# Mutational analysis of a minibinder against pyridoxamine 5'-phosphate oxidase

The target is pyridoxamine 5'-phosphate oxidase from Actinomycetes.

Target sequence: MTRRPGPRVLSEEALSELLGARHFSVLATGRRSGHPHLTTMVHSWDPEARIVRFFTTAGRVKVRHLRRDPRAAVHVQGGDVWTFAVAEGEAEVSEITTVPGDAIGLEVLAMLPESMRPADERAFLEQLVDERRVVIRLRVDRMYGTALDVDG

Starting binder sequence: SIRKILLEAAKINDASEFLEKVKKAAKEHGSELSKLQRANLKKWIKRLEKAAKAAEKGENPEPFSADAVKEEFQLFLAIHIGFEDLFDSFSDSD

Every structure and effect reported here is a computed prediction, not a measurement.

## Trial 1. E56A

The E56A variant will presumably bind on par with the starting design, which remains the reference, the best design so far. Neither glutamate nor alanine at this position in binder helix 3 holds a steady contact with the target, so the lost charge probably matters little.

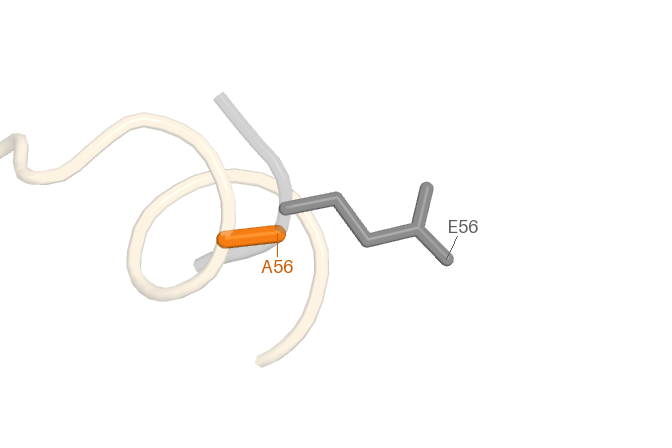
E56A, with no target residue near enough to draw; close-ups show old side chains in gray, new ones in orange and target residues in blue. These views use one predicted model apiece and draw its polar contacts as dashes; only those that persist from model to model count as bonds in the text.

## Trial 2. S34F and F90Y

S34F and F90Y, applied to the reference, yield a predicted looser binder and are discarded. Loop position 34 has no stable target contact with either side chain. In the binder's C-terminal loop, Phe90 only grazes the target's Val61, whereas Tyr90 rests against its His37. The contacts do not explain the decline.

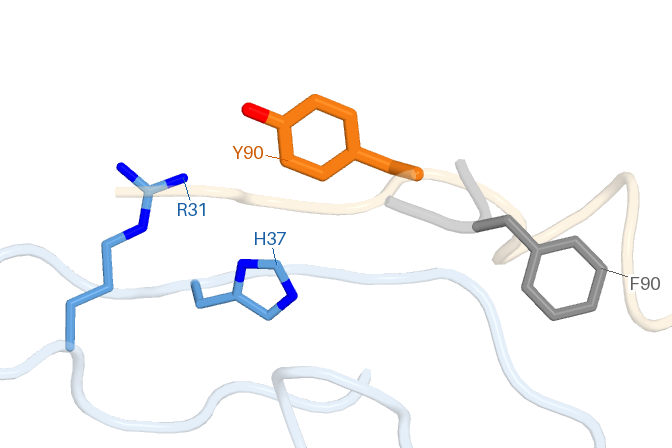
F90Y near the target's Arg31 and His37, with the old binder overlaid on the new pose.

## Trial 3. L75V, H80M, S93D and D94E

With L75V, H80M, S93D and D94E, predicted affinity falls, and the reference stands. In binder helix 4, Leu75 lies against the target's His23, Phe24, Val42 and Met116; the shorter valine misses Val42. Met80 keeps the histidine's packing on target Pro118 and Phe124, but loses Met116, including a hydrogen bond to its backbone.

In the binder's tail, position 93 remains marginal. Glu94 retains a salt bridge to target Arg31 but gives up Arg32 and Arg68. Any of these losses could contribute.

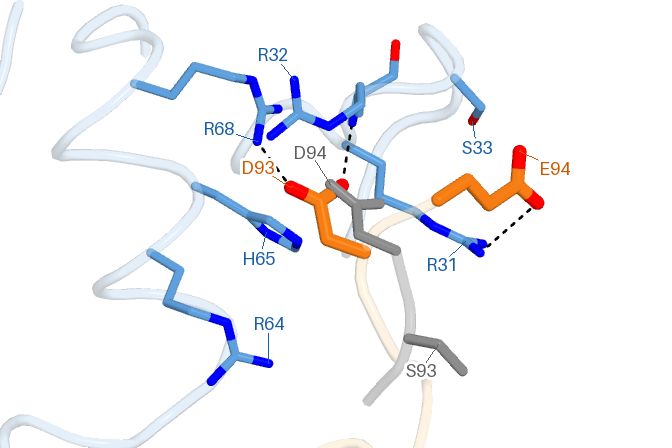
D94E and S93D among the target's Arg31, Arg32, Ser33, Arg64, His65 and Arg68.

## Trial 4. F76I and I79G

Carrying F76I and I79G, the binder is probably far weaker than the reference, and both mutations are dropped. In helix 4, Phe76 ordinarily meets the target's Met116, while Ile79 covers its Val42, Leu112 and Met116. The variant cannot be placed on the target with confidence, so its contacts are unknown. Glycine removes a hydrophobic side chain and tends to destabilize helices, a plausible cause that cannot be separated from the loss of the aromatic ring.

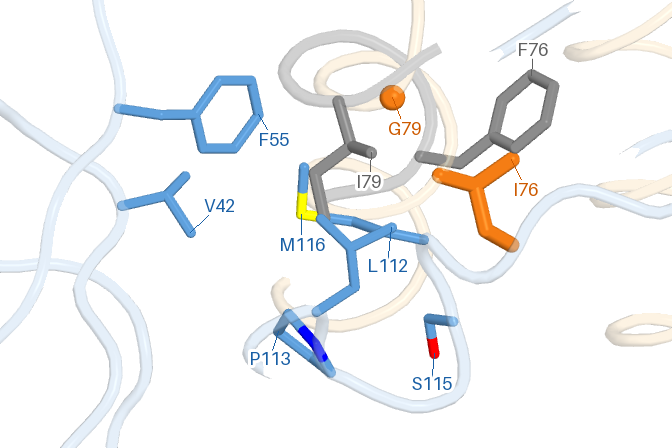
I79G and F76I beside the target's Val42, Phe55, Leu112, Pro113, Ser115 and Met116.

## Trial 5. A39D and E71A

With A39D and E71A in place, the binder is predicted to match the reference, which is retained. Position 39 in helix 3 only brushes the target's Ala119, before and after. Glu71 in helix 4 skims target Arg22 and Phe24, and alanine loses even this. Both positions appear peripheral.

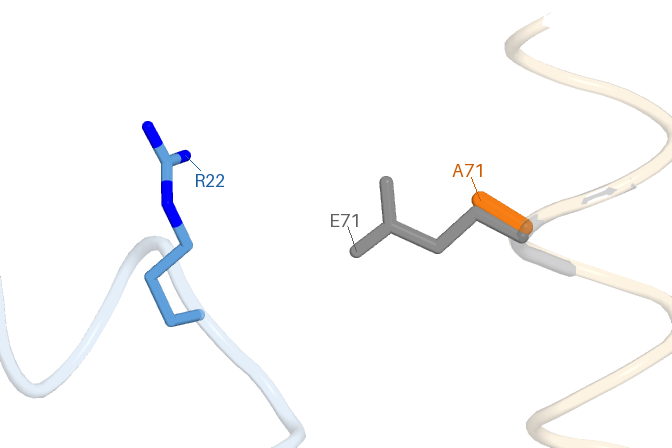
E71A near the target's Arg22.

## Trial 6. Q37N

The Q37N variant will presumably bind about as well as the reference and is not kept. Gln37 in helix 3 has no steady partner, and asparagine makes only glancing contact with the target's Gln127. The binder's His80 stops packing against target Met116, apparently at little cost.

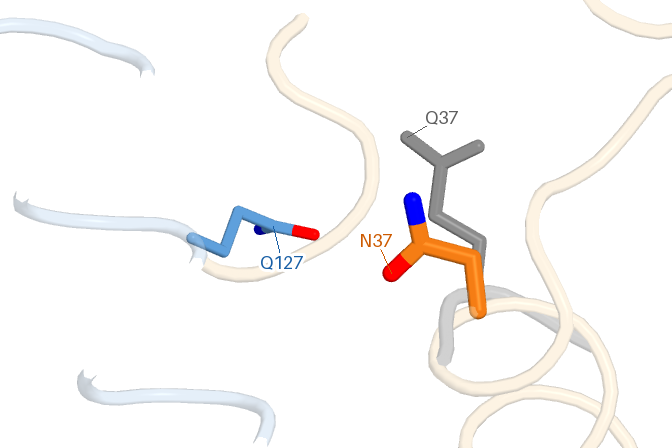
Q37N near the target's Gln127.

## Trial 7. E84R

E84R yields a predicted tighter binder, which becomes the reference. Glu84, in the loop after helix 4, forms a salt bridge with the target's Arg133. Arginine puts a like charge near that residue, but its long side chain packs against target Val42 and Phe55. The binder's Asp88 also gains a hydrogen bond to target Thr56 and takes over from Asp85 as the partner of target Arg60. The new packing and rearranged loop may outweigh the repulsion.

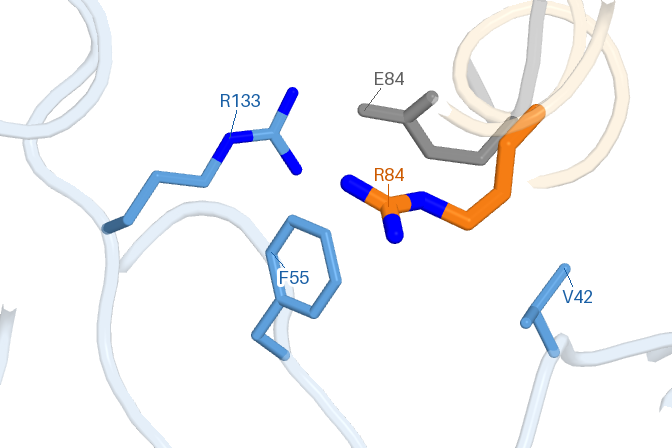
E84R with the target's Val42, Phe55 and Arg133.

## Trial 8. L75F, F87L, S89N and D94N

With L75F, F87L, S89N and D94N, computed affinity falls, and none is carried forward. The bulkier Phe75 reaches the target's Pro113 but leaves its Phe24. In the loop, Leu87 loses the phenylalanine's contact with target Thr40, while Asn89 turns a faint contact with target Arg60 into a hydrogen bond. Asn94 sheds contacts that are already tenuous in this reference. The binder's Ile79 also shifts from target Met116 to Phe55, so a disturbed fit of helix 4 is one possible explanation.

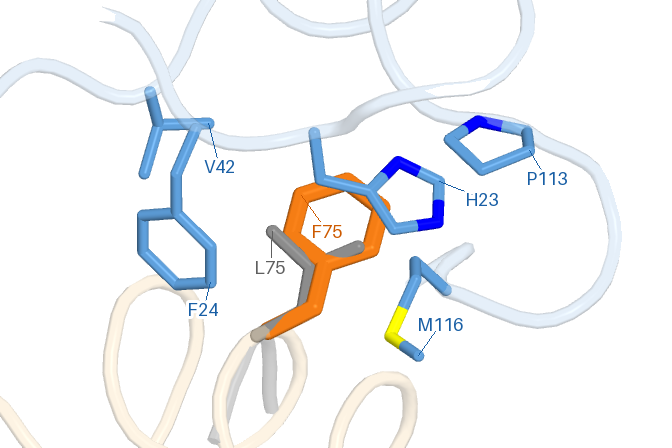
L75F among the target's His23, Phe24, Val42, Pro113 and Met116.

## Trial 9. E72D, R84E, L86N and F87S

Carrying E72D, R84E, L86N and F87S, the binder is probably stronger than the reference and replaces it. Shortening Glu72 in helix 4 removes a hydrogen bond to the target's Ser115 and most of the contact with its Met116. The restored Glu84 abandons target Val42 and Phe55 and pairs with Arg60, this time in preference to Arg133. Asn86 comes just within reach of Arg60, and Ser87 exchanges packing on target Thr40 for a light touch on His37.

A more polar, more acidic loop may suit this basic surface, although no single mutation can be credited. The predicted benefit of Arg84 therefore seems to depend on its neighbors.

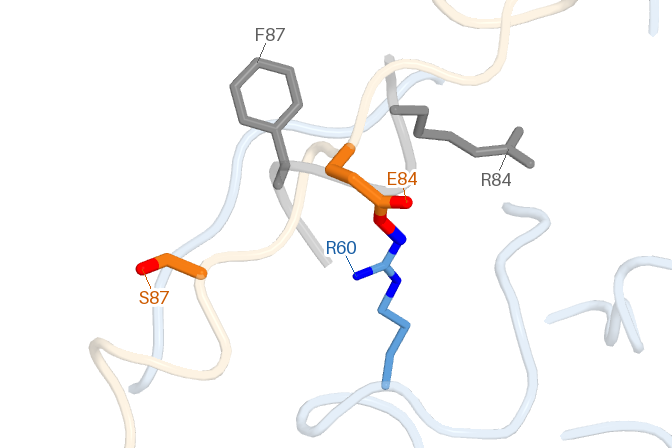
R84E and F87S with the target's Arg60, the old binder overlaid on the new pose.

## Trial 10. S91D and S93D

With S91D and S93D in place, the binder is expected to match the reference, which is unchanged. Both tail serines lie at the fringe of the interface. Asp91 forms salt bridges with the target's Arg31 and Arg64, and Asp93 engages its Arg68 and the backbone of Arg32. The binder's Asp94, however, loses those same two bonds. Some contacts are thus merely reassigned, and exposed salt bridges on a flexible tail may add little.

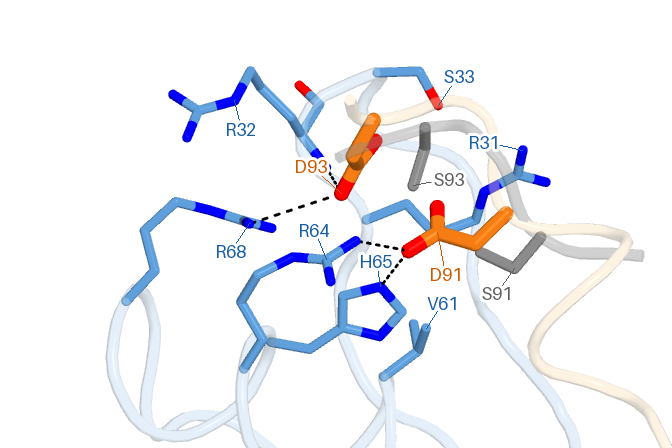
S93D and S91D among the target's Arg31, Arg32, Ser33, Val61, Arg64, His65 and Arg68.

## Trial 11. F83L

The F83L variant will presumably bind like the reference and is set aside. Neither side chain at this loop position contacts the target steadily, and the ring appears dispensable.

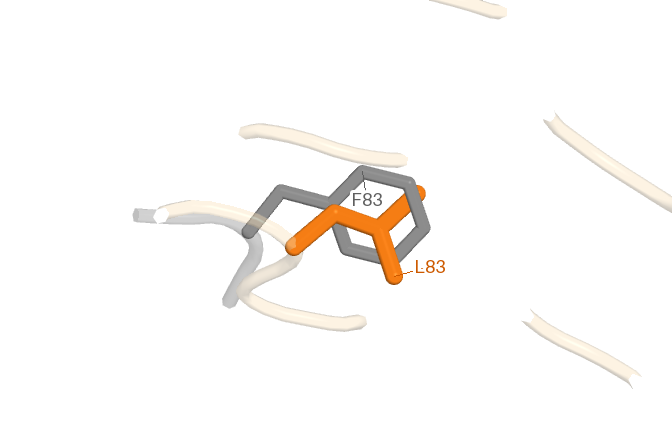
F83L, with no target residue near enough to draw.

## Trial 12. I79L

I79L yields a binder predicted to be equivalent to the reference, so isoleucine stays. Leucine preserves the packing of helix 4 against the target's Leu112 and Met116 and adds Phe55. The site seems to accept either shape when size and hydrophobicity are conserved.

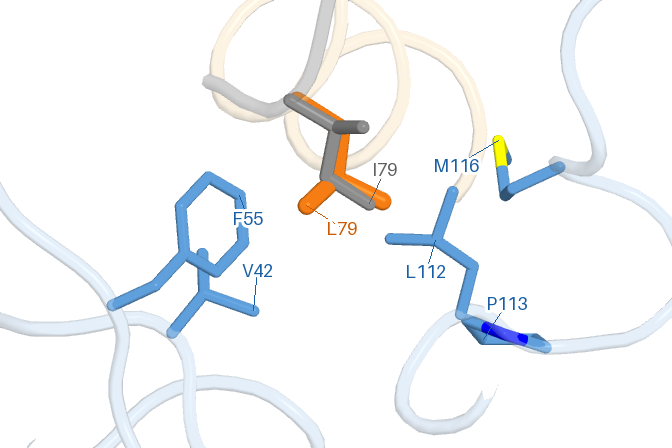
I79L beside the target's Val42, Phe55, Leu112, Pro113 and Met116.

## Trial 13. L36N and L48Q

With L36N and L48Q, predicted affinity rises, and this variant becomes the reference. Leu36 in helix 3 lies against the target's Ala123, Phe124 and Gln127. Asparagine keeps Ala123, releases Phe124 and forms a hydrogen bond to Gln127. Position 48, in the same helix, has no steady target contact in either form.

Helix 4 also gains packing, with binder Glu71, Ile79 and His80 meeting target Phe24, Phe124 and Met116, respectively. The smaller, polar Asn36 may let this helix seat more closely, though an indirect effect of Gln48 cannot be excluded.

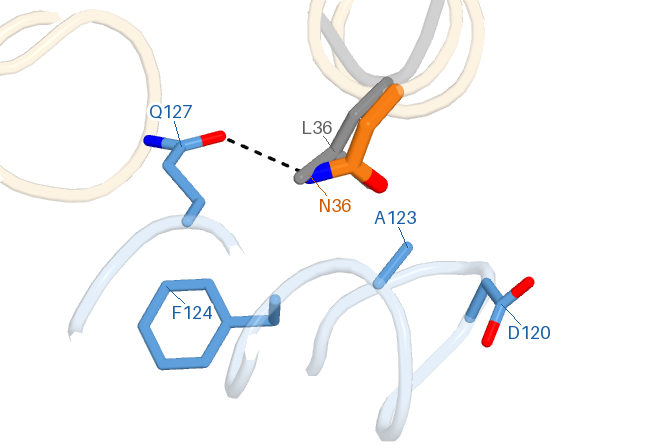
L36N with the target's Asp120, Ala123, Phe124 and Gln127.

## Trial 14. A39K

Carrying A39K, the binder is probably no different in affinity from the reference, which is kept. Like alanine, lysine only brushes the target's Ala119, and it approaches Asp120 without forming a salt bridge. This edge position has now tolerated both charges.

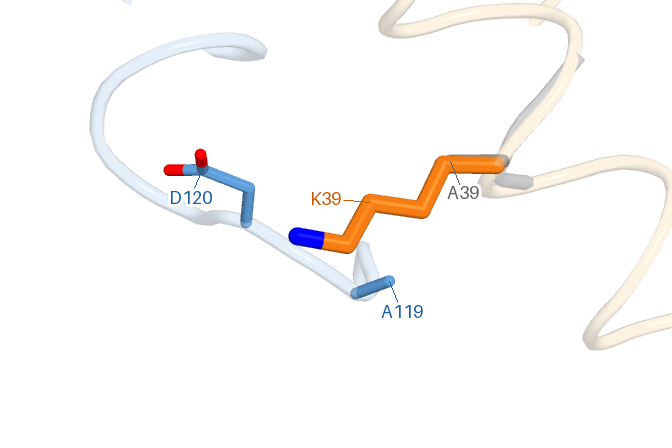
A39K near the target's Ala119 and Asp120.

## Trial 15. A39G and F76N

With A39G and F76N in place, the binder is predicted to underperform the reference by a wide margin and is rejected. Gly39 keeps the faint contact with the target's Ala119. Asn76 still meets target Met116, but a small amide is a poor replacement for an aromatic ring against methionine. Binder Glu71 and Ile79 also lose target Phe24 and Phe124. The tolerance of position 39 points toward F76N as the cause, although glycine could itself weaken helix 3.

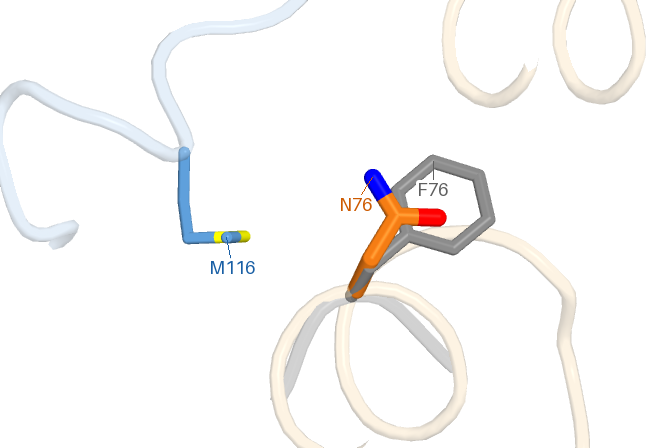
F76N beside the target's Met116.

## Trial 16. L75D and D94S

The variant with L75D and D94S will presumably bind far more weakly than the reference and is discarded. Asp75 forms a hydrogen bond to the target's His23, but loses Val42 and places a charge against Phe24 and Met116. Stripping water from a carboxylate in such nonpolar surroundings is likely to be costly. Ser94 still touches target Arg32, but forfeits the hydrogen bond to its backbone and the salt bridge to Arg68, which may add to the loss.

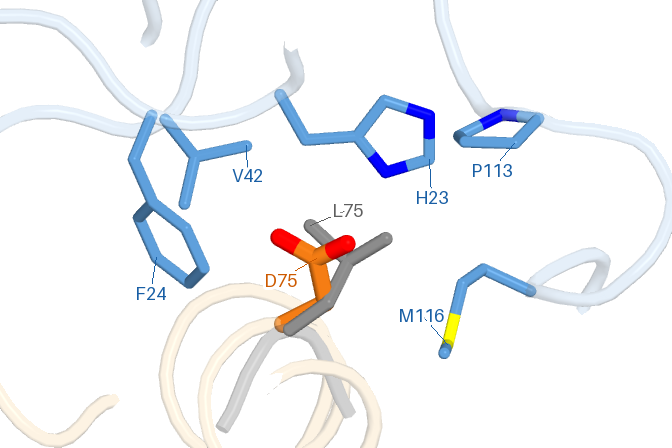
L75D among the target's His23, Phe24, Val42, Pro113 and Met116.

## Trial 17. K43I, E71S, D88I and D94R

K43I, E71S, D88I and D94R together yield a predicted looser binder, and the reference stands. In helix 3, Ile43 keeps the target's Ala119 but cannot reproduce the lysine's hydrogen bond to the backbone of Arg117. Ser71 retains only slight contact with target Phe24. Ile88 loses the aspartate's bonds to target Arg60 and Val61, and Arg94 disengages from Arg32 and Arg68. Removing two acids and adding a base plausibly mismatches this positive surface, though the individual effects are unresolved.

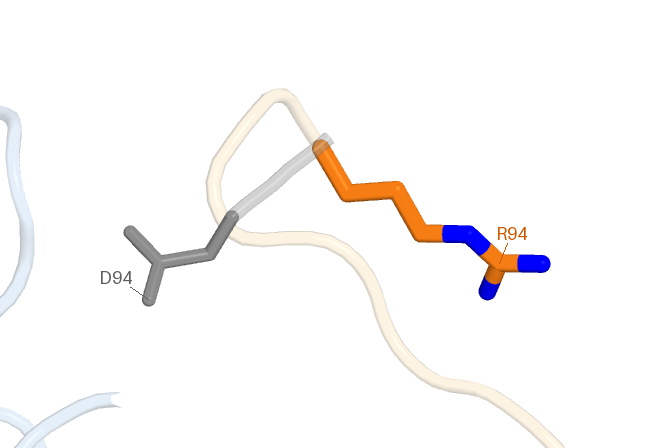
D94R, with the old binder overlaid on the new pose and no target residue near enough to draw.

## The final design and the target's preferences

The best design is that of trial 13. It differs from the start by L36N, L48Q, E72D, L86N and F87S, position 84 having returned to glutamate. It is predicted to bind far better than the starting design, with a confidently modelled interface.

Final binder sequence: SIRKILLEAAKINDASEFLEKVKKAAKEHGSELSKNQRANLKKWIKRQEKAAKAAEKGENPEPFSADAVKEDFQLFLAIHIGFEDNSDSFSDSD

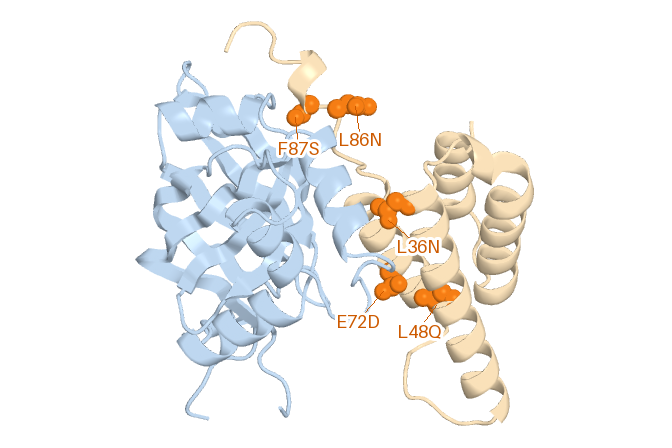
The final complex, with the target in pale blue, the binder in pale orange and side chains that differ from the start as orange spheres.

The predictions favor a hydrophobic face on binder helix 4, set against the target's Phe24, Val42, Leu112, Met116 and Phe124. It comprises leucine at 75, phenylalanine at 76 and isoleucine or leucine at 79, with His80 bonding to the backbone of target Met116. Helix 3 supplies polar side chains alongside: Asn36, Asn40 and Lys43 form hydrogen bonds to target Gln127 and the backbones of Ala119 and Arg117, respectively.

In the C-terminal loop, the predictions favor acidic and small polar residues. Binder Glu84, Asp85 and Asp88 surround the target's Arg60, with Glu84 also reaching Arg133 and Asp85 reaching Lys62. Binder Ser87 bonds to target His37, and Asp94 to Arg32 and Arg68. Arginine at 84 is a context-dependent alternative, and extra acids at 91 and 93 bring no predicted gain. Binder positions 37, 39, 56 and 83 appear permissive.

The predictions disfavor a charge at binder position 75, loss of the ring at 76, glycine at 79 and removal of the acids at 88 and 94. Each was tested only alongside other mutations, so the individual costs are inferred, but the largest predicted losses all involve the hydrophobic face of helix 4.